Recognition of a DUF6953 family protein by a nanobody

A surface that mixes nonpolar patches with charges and exposed backbone poses a double problem: a binder must cover the hydrocarbon closely while leaving each polar group either a partner or access to water. The site considered here, on a DUF6953 family protein from Pseudomonadota, was such a surface, built from helices, a loop and adjoining strands. All structures and binding outcomes described were computed, not measured.

The target sequence, possibly one domain of the protein, was: MKATASDAAAWMKNFIESNAILYQEVAVGEIIRQFGDHLSTVNSNGNLAISAAVLKVFNTITGNDVVWVRSERMWRKRQPYDSPGRQQP

The starting nanobody was: QVQLQESGGGLVQAGGSLRLSCAASGSISRIVYMGWYRQAPGKEREQVAGIKRSGATKYADSVKGRFTISRDNDTVYLQMNSLKPEDTAVYYCAAWALPRRRFAGLEKYWGQGTQVTVSS

Co-folded model of the target and the binder:
Amino acid sequence: MKATASDAAAWMKNFIESNAILYQEVAVGEIIRQFGDHLSTVNSNGNLAISAAVLKVFNTITGNDVVWVRSERMWRKRQPYDSPGRQQP
Amino acid sequence: QVQLQESGGGLVQAGGSLRLSCAASGSISRIVYMGWYRQAPGKEREQVAGIKRSGATKYADSVKGRFTISRDNDTVYLQMNSLKPEDTAVYYCAAWALPRRRFAGLEKYWGQGTQVTVSS
Repeated sequence: MKATASDAAAWMKNFIESNAILYQEVAVGEIIRQFGDHLSTVNSNGNLAISAAVLKVFNTITGNDVVWVRSERMWRKRQPYDSPGRQQP
Repeated sequence: QVQLQESGGGLVQAGGSLRLSCAASGSISRIVYMGWYRQAPGKEREQVAGIKRSGATKYADSVKGRFTISRDNDTVYLQMNSLKPEDTAVYYCAAWALPRRRFAGLEKYWGQGTQVTVSS
């Protein structure tokens, strides 16, 4: 049975709830391991990345509660010092 | 943990063909994606083609229809047809592997490269 984008997105959300921080490189490897490589994609730089379908669901189910920290290439829970929006420096 | 050995490069006239090979050894069961990248003098390294463990492939627009990536066990091939001077570069094999430790990042491995030179 083939895992869905929702399965992987739920795992990402639960990981952040349990571990506070989710690095992109950790997420890609775990998604492939647990759910299958169909939920990965190859970005324009030729590197493995999380599929757009997974990220779409993940962004939806976490809403404003989770932010992407660009400098650290990781997701975490929103903090009082964060700027508006999901993207943080 | 993973060693990659490229072969098959060389000098060829425009319009000719070459076949590159990349043999993977070591902890190869964890490899999930392999690909070919190239770097011409003064340019950034760019993806040429890649193949997932599942068999799914991806190609750069500049090589579609001319290059074919394939895999036979732990060796990946790049068949390069209709070569142009613009294809001149060092071609590198790369592999991404699942880490041995859970919740670590992907491991990326590179070969040493093989020169492809296409003369006009």

Residues are numbered sequentially along each chain, not by an antibody scheme. The binder's third complementarity-determining loop, CDR3, lay along the target helix running from Glu25 to Gln34. CDR2 met the target around Asp37, while CDR1 and the framework reached the strand residues Val42, Gly46 and Leu48. Each variant was made from the parent sequence, meaning the best design so far, and its edits were carried forward only if predicted binding improved.

The first edit, L98R, replaced a CDR3 leucine that rested against Gly29, Ile32 and Arg33 of the target helix. After this edit, the binder showed a loss in predicted affinity relative to the parent sequence. Arg98 still met Ile32 and Arg33 but left Gly29, and CDR2 lost hydrogen bonds to target Asp37 and Val42. A long cationic side chain probably fitted poorly on a nonpolar patch beside another arginine.

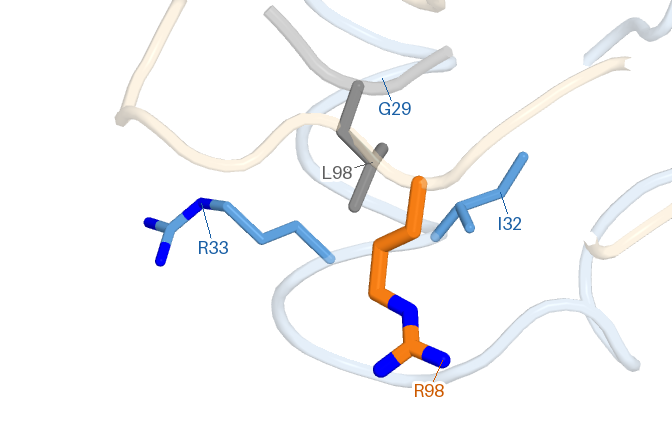
L98R beside target Gly29, Ile32 and Arg33, with the old side chain gray, the new one orange and target residues blue. Only one of the repeated predictions is pictured each time, with dashes for its possible hydrogen bonds; a bond that most other predictions lack is treated as absent in the text.

The variant Y33R+R102F+F103H+L106P altered two loops. In CDR1, Tyr33 had covered target Val42 and Leu48. In CDR3, Arg102 had formed a salt bridge with target Glu30, Phe103 had met target Phe15, Val26 and Glu30, and Leu106 had met target Val28, Gly29 and Leu48. Given these edits, the variant was expected to fall far short of the parent sequence in binding. No reliable bound arrangement emerged. Disturbing several nonpolar contacts at once may have been responsible, but no single edit could be blamed.

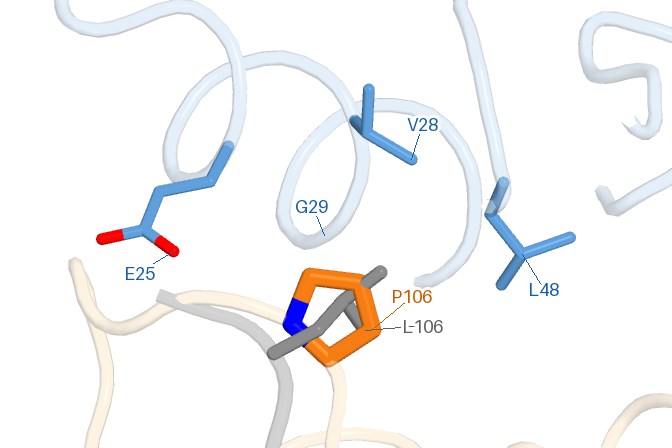
L106P with target Glu25, Val28, Gly29 and Leu48.

L106S put a small polar residue where the binder's leucine had touched target Val28, Gly29 and Leu48. By prediction, it left the nanobody binding far less tightly. Ser106 only grazed target Glu25, and the hydrogen bond from binder Lys108 to target Asn47 disappeared. Glycine leaves a shallow hollow on a helix face, and serine presumably had too little hydrocarbon to cover the one at Gly29.

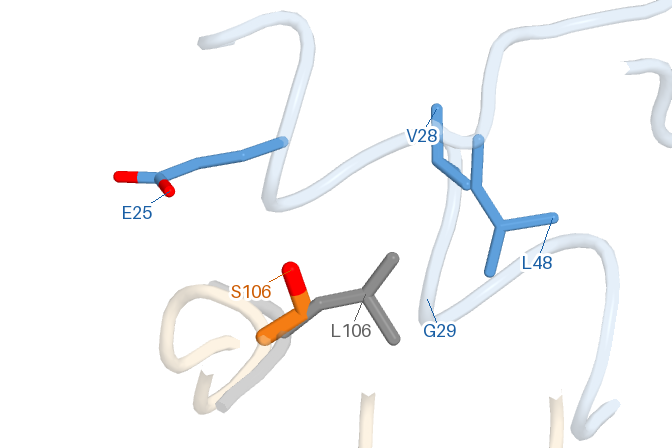
L106S near target Glu25, Val28, Gly29 and Leu48.

L106I exchanged the same leucine for its isomer, moving the branch closer to the backbone. With this edit, the nanobody was predicted to bind better, and the variant became the parent sequence. Ile106 lay against target Glu25 and Gly29 and formed a main-chain hydrogen bond with the backbone of Glu25. Beta branching restricts backbone conformation, so isoleucine may have positioned the loop for that bond while preserving the nonpolar cover.

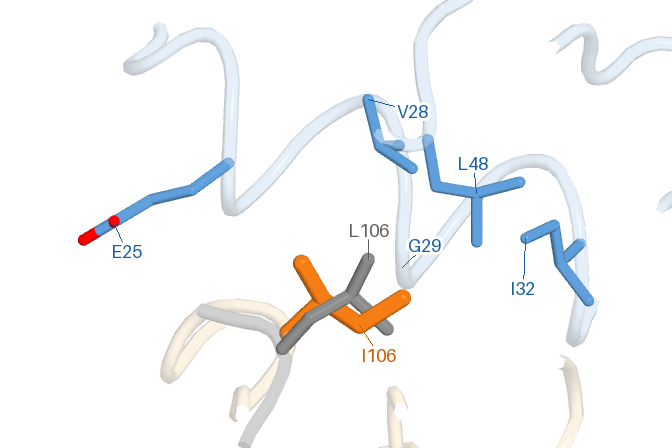
L106I among target Glu25, Val28, Gly29, Ile32 and Leu48.

R102E reversed the charge of a CDR3 arginine that paired with target Glu30 but also lay against the like-charged Arg33. After the edit, the binder showed about the same computed affinity as the parent sequence. Glu102 had no salt bridge and sat near the negative charge of Glu30. With opposite charges adjacent on the target, either residue faced some repulsion, and the original pairing was probably worth little overall.

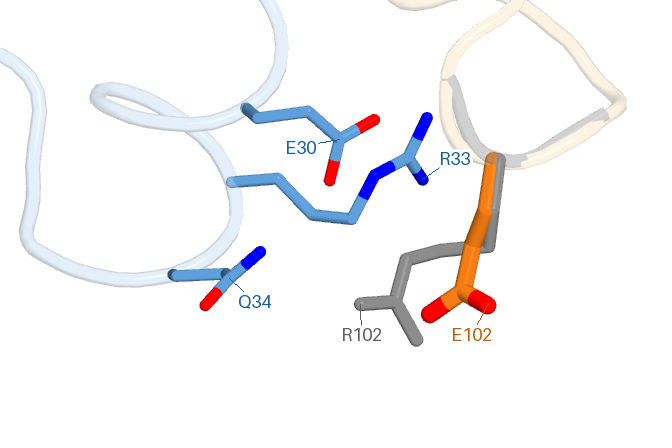
R102E with target Glu30, Arg33 and Gln34.

Y33F removed the hydroxyl from the CDR1 ring that covered target Val42 and Leu48. Given this edit, the variant was expected to fall short of the parent sequence in binding. Phe33 kept both contacts, but binder Ile106 lost its hold on target Glu25, and binder Trp96 traded contact with target Asn47 for a hydrogen bond to the Gly46 backbone. The cost may therefore have been indirect, arising from how CDR3 was seated.

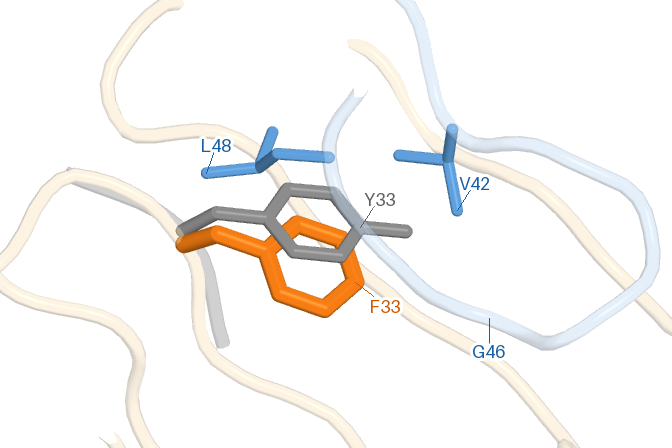
Y33F beside target Val42, Gly46 and Leu48.

V32Y+K52I+F103E+G105R involved all three loops. Binder Val32 had touched target Ile32, Lys52 had hydrogen-bonded to the target backbone at Asp37 and Ser40, Phe103 had lain against target Trp11, Phe15 and Glu30, and Gly105 had skimmed target Glu25 and Val26. Together the edits left the nanobody with far weaker predicted binding, and the complex could not be modelled with confidence. Placing a carboxylate near Glu30 was one plausible cause among several.

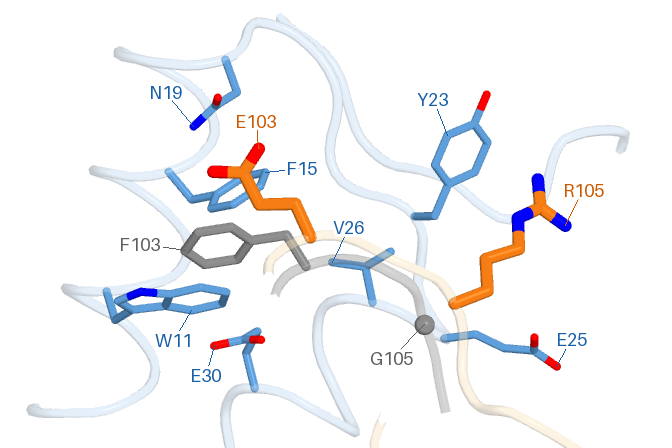
F103E+G105R with nearby target residues, including Trp11, Phe15, Glu25, Val26 and Glu30.

R53T shortened a CDR2 arginine that made only glancing contact with target Asp37. With threonine there, the nanobody was predicted to bind about as well as before. Thr53 was equally peripheral, suggesting that the arginine had gained little from the nearby acid. Contacts from binder Leu98 to target Ile32 and from binder Ile106 to target Glu25 also lapsed, so such losses did not always carry a penalty.

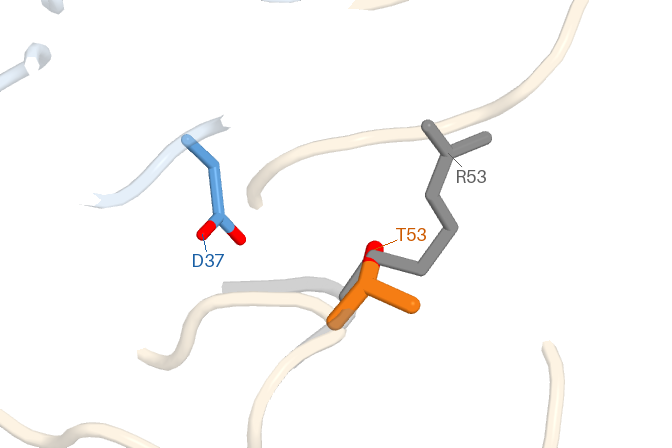
R53T next to target Asp37.

A104L enlarged a CDR3 alanine that just reached target Val26. After this edit, modelled affinity was roughly level with that of the parent sequence. Leu104 merely brushed target Glu25 and Val26. Extra hydrocarbon helps chiefly when it is buried, and here it probably stayed exposed.

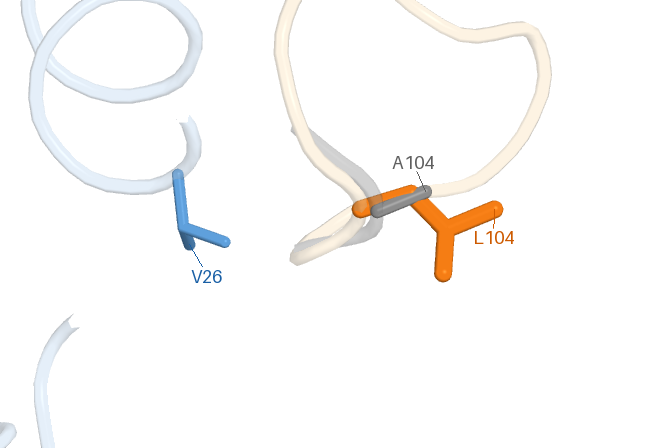
A104L next to target Val26.

V32Y, now alone, placed an aromatic ring where the CDR1 valine had met target Ile32. Given this edit, the variant was expected to bind far more weakly than the parent sequence. Tyr32 still touched Ile32, but binder Ser54 lost a hydrogen bond to target Asp37, and binder Phe103 and Ile106 lost packing against target Trp11 and Glu25, respectively. Such scattered losses suggested that the ring was too large and displaced the neighboring loops.

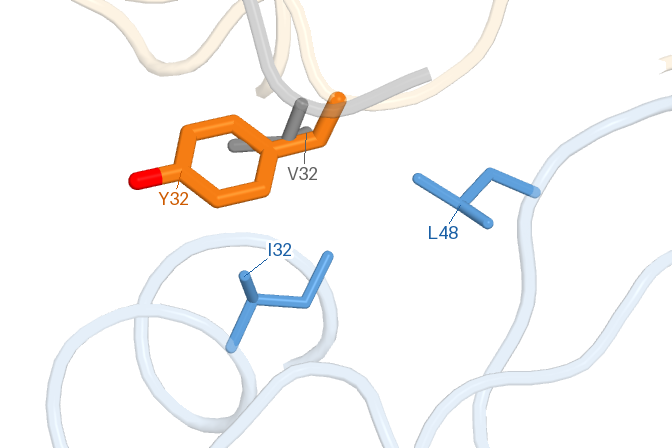
V32Y with target Ile32 and Leu48.

K52V removed the CDR2 amine that donated hydrogen bonds to the target backbone at Asp37 and Ser40. In the prediction, this left the nanobody binding much less tightly. Val52 scarcely reached target Val42, and binder Ser54 and Lys58 lost hydrogen bonds as well. A new salt bridge from binder Arg53 to target Asp37 did not compensate. Lysine apparently anchored CDR2 by reaching backbone carbonyls, which a short nonpolar side chain cannot do.

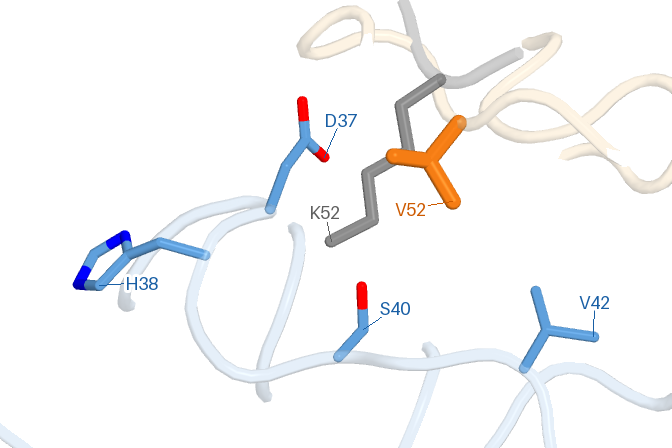
K52V among target Asp37, His38, Ser40 and Val42.

K58N changed another CDR2 lysine, which lay against target Val42 and hydrogen-bonded to its backbone. With asparagine in its place, the nanobody was predicted to bind better, and K58N joined L106I in the parent sequence. Asn58 retained the packing without the hydrogen bond, so the contacts did not explain the gain. Possibly, ordering and desolvating this lysine had cost more than its bond returned.

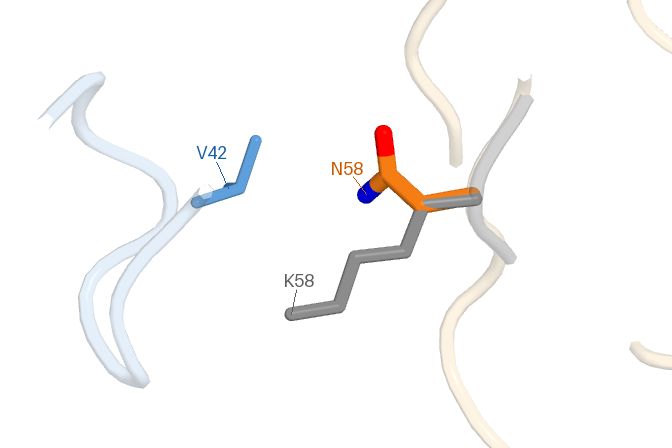
K58N beside target Val42.

I106F introduced a ring where the binder's isoleucine lay against target Glu25, Val28 and Gly29. After this edit, computed affinity fell below that of the parent sequence. Phe106 kept those neighbors and added target Ile32 and Leu48, and the backbone of binder Pro99 bonded to target Arg33, but binder Lys108 lost its hydrogen bond to target Asn47. Broader contact was evidently no guarantee of fit, and the site seemed to prefer a medium-sized aliphatic group.

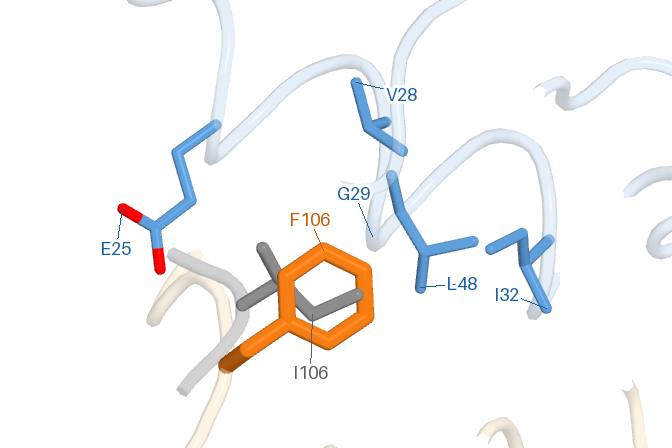
I106F among target Glu25, Val28, Gly29, Ile32 and Leu48.

Y33F was then made in the parent sequence containing Asn58, where the tyrosine still covered target Val42 and Leu48. Given this edit, the variant was again expected to fall short in binding. The ring's contacts survived, while binder Ile106 once more lost its packing and backbone bond with target Glu25. The repetition hinted at coupling between CDR1 and CDR3, although the same losses had been tolerated with R53T and were at best a partial explanation.

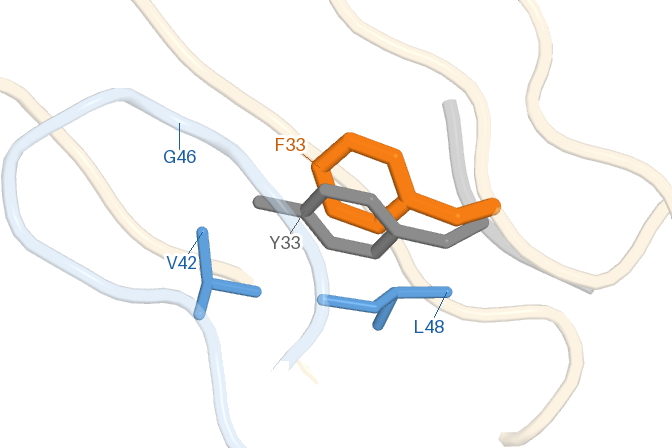
Y33F with target Val42, Gly46 and Leu48.

Y33T+S54K+F103E+I106T replaced that same tyrosine along with binder Ser54, which hydrogen-bonded to target Asp37, Phe103, which met target Trp11, Phe15 and Glu30, and Ile106, which met target Glu25, Val28 and Gly29. These edits were predicted to leave the nanobody binding far less tightly, and its placement on the target became uncertain. The loss of so much nonpolar surface was a likely cause, though the individual effects could not be separated.

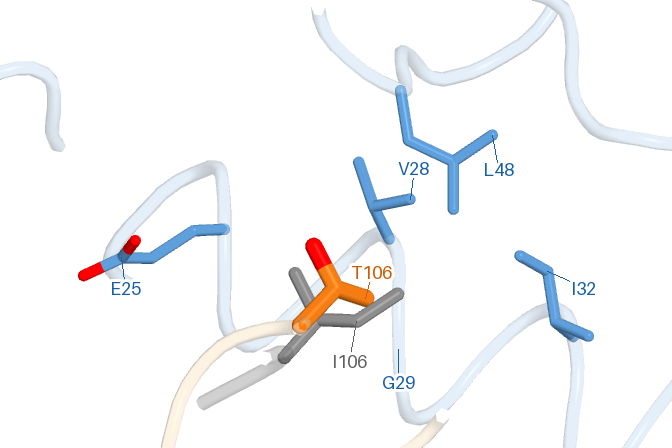
I106T near target Glu25, Val28, Gly29, Ile32 and Leu48.

F103Y added a hydroxyl to the CDR3 ring lying against target Trp11, Phe15 and Glu30. With this edit, the nanobody was expected to bind much as before. Tyr103 no longer touched Trp11, but kept the other contacts and the hydrogen bond from its backbone to Glu30. Either aromatic ring seemed adequate.

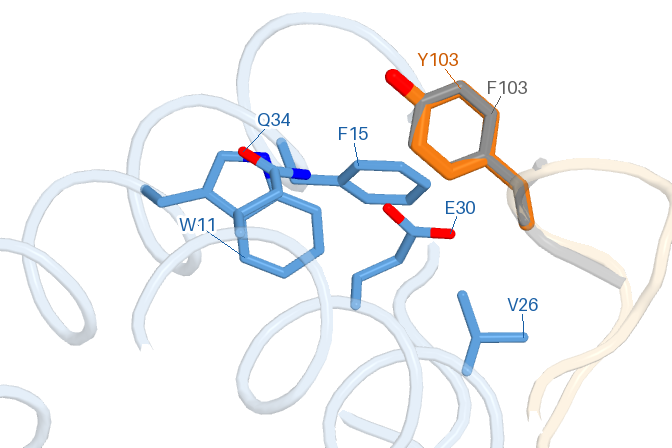
F103Y among target Trp11, Phe15, Val26, Glu30 and Gln34.

R102P put proline in place of the CDR3 arginine that sat by target Glu30 and Arg33. After the edit, predicted affinity stayed about equal to that of the parent sequence. Pro102 made only faint contact with either residue. As with R102E, the salt bridge appeared dispensable, perhaps because repulsion from Arg33 vanished along with it.

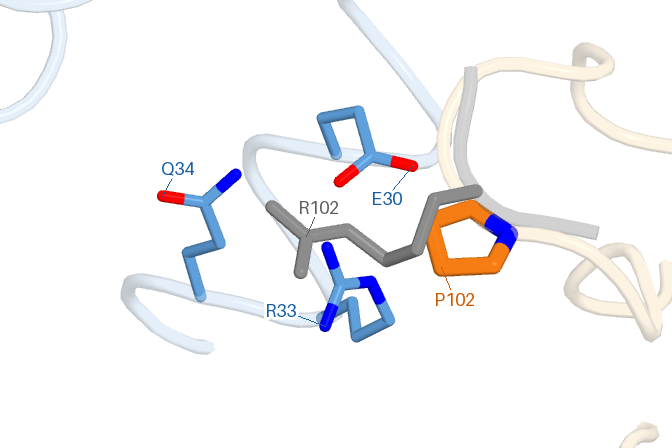
R102P beside target Glu30, Arg33 and Gln34.

Y33F+M34V+A56S+R102P changed the tyrosine over target Val42 and Leu48 and the arginine paired with target Glu30, together with Met34 in CDR1 and Ala56 in CDR2, neither of which touched the target consistently. Given these edits, the variant was expected to surpass the parent sequence in binding, and all were kept. Phe33 retained the ring contacts, Pro102 stayed peripheral, and Val34 and Ser56 made no lasting contact, so the interface offered no clear explanation. Alone, Y33F had been unfavorable and R102P neutral. The other edits may have changed how the loops were supported, but the gain could be assigned only to the combination.

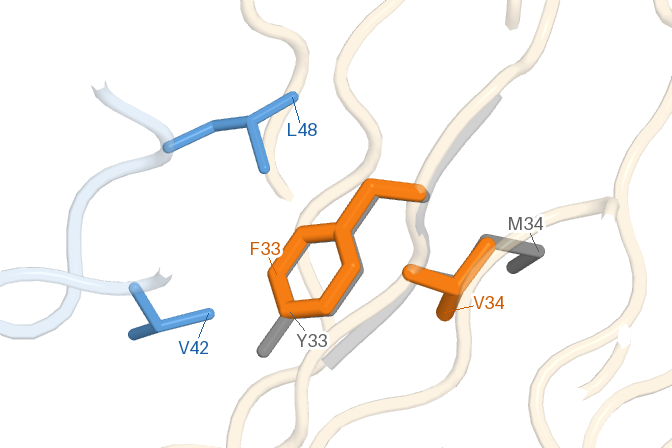
Y33F+M34V with target Val42 and Leu48.

This variant was the best overall. It carried Y33F+M34V+A56S+K58N+R102P+L106I, had a confidently modelled interface, and was predicted to bind far better than the starting nanobody.

Its sequence was: QVQLQESGGGLVQAGGSLRLSCAASGSISRIVFVGWYRQAPGKEREQVAGIKRSGSTNYADSVKGRFTISRDNDTVYLQMNSLKPEDTAVYYCAAWALPRRPFAGIEKYWGQGTQVTVSS

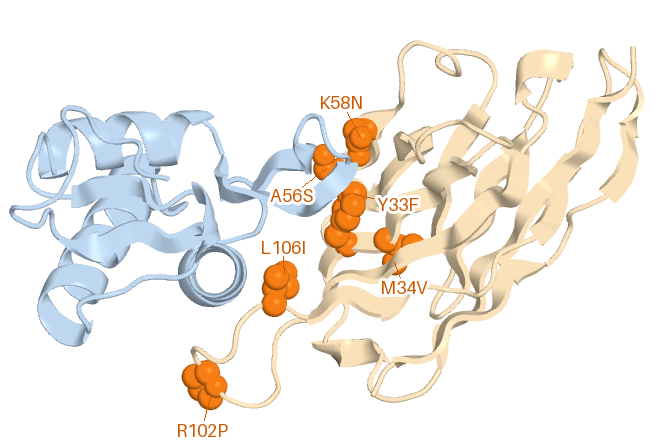
The whole final complex, with the target pale blue, the binder pale orange and side chains that differ from the start as orange spheres.

Against this target, the predictions favored nonpolar side chains of well-matched size along the helix: a compact binder Val32 on target Ile32, Leu98 over target Gly29 and Ile32, phenylalanine or tyrosine at 103 by target Phe15 and Glu30, and Ile106 against target Glu25, Val28 and Gly29. The target's strands were covered by binder Trp96 and a ring at 33, where tyrosine was preferred as a single choice and phenylalanine succeeded only with accompanying edits. In CDR2, the predictions favored Lys52 reaching the target backbone at Asp37 and Ser40, and asparagine over lysine at 58. Binder Tyr37, Ser54 and Lys108 supplied further hydrogen bonds, although, like Trp96, they were never varied alone.

Binder positions 53, 102 and 104 tolerated the single edits tried. The changes to avoid, by these predictions, were a bulky ring at 32, a short nonpolar residue at 52, arginine at 98, a small polar or aromatic residue at 106, and the simultaneous replacement of several nonpolar contacts by polar ones.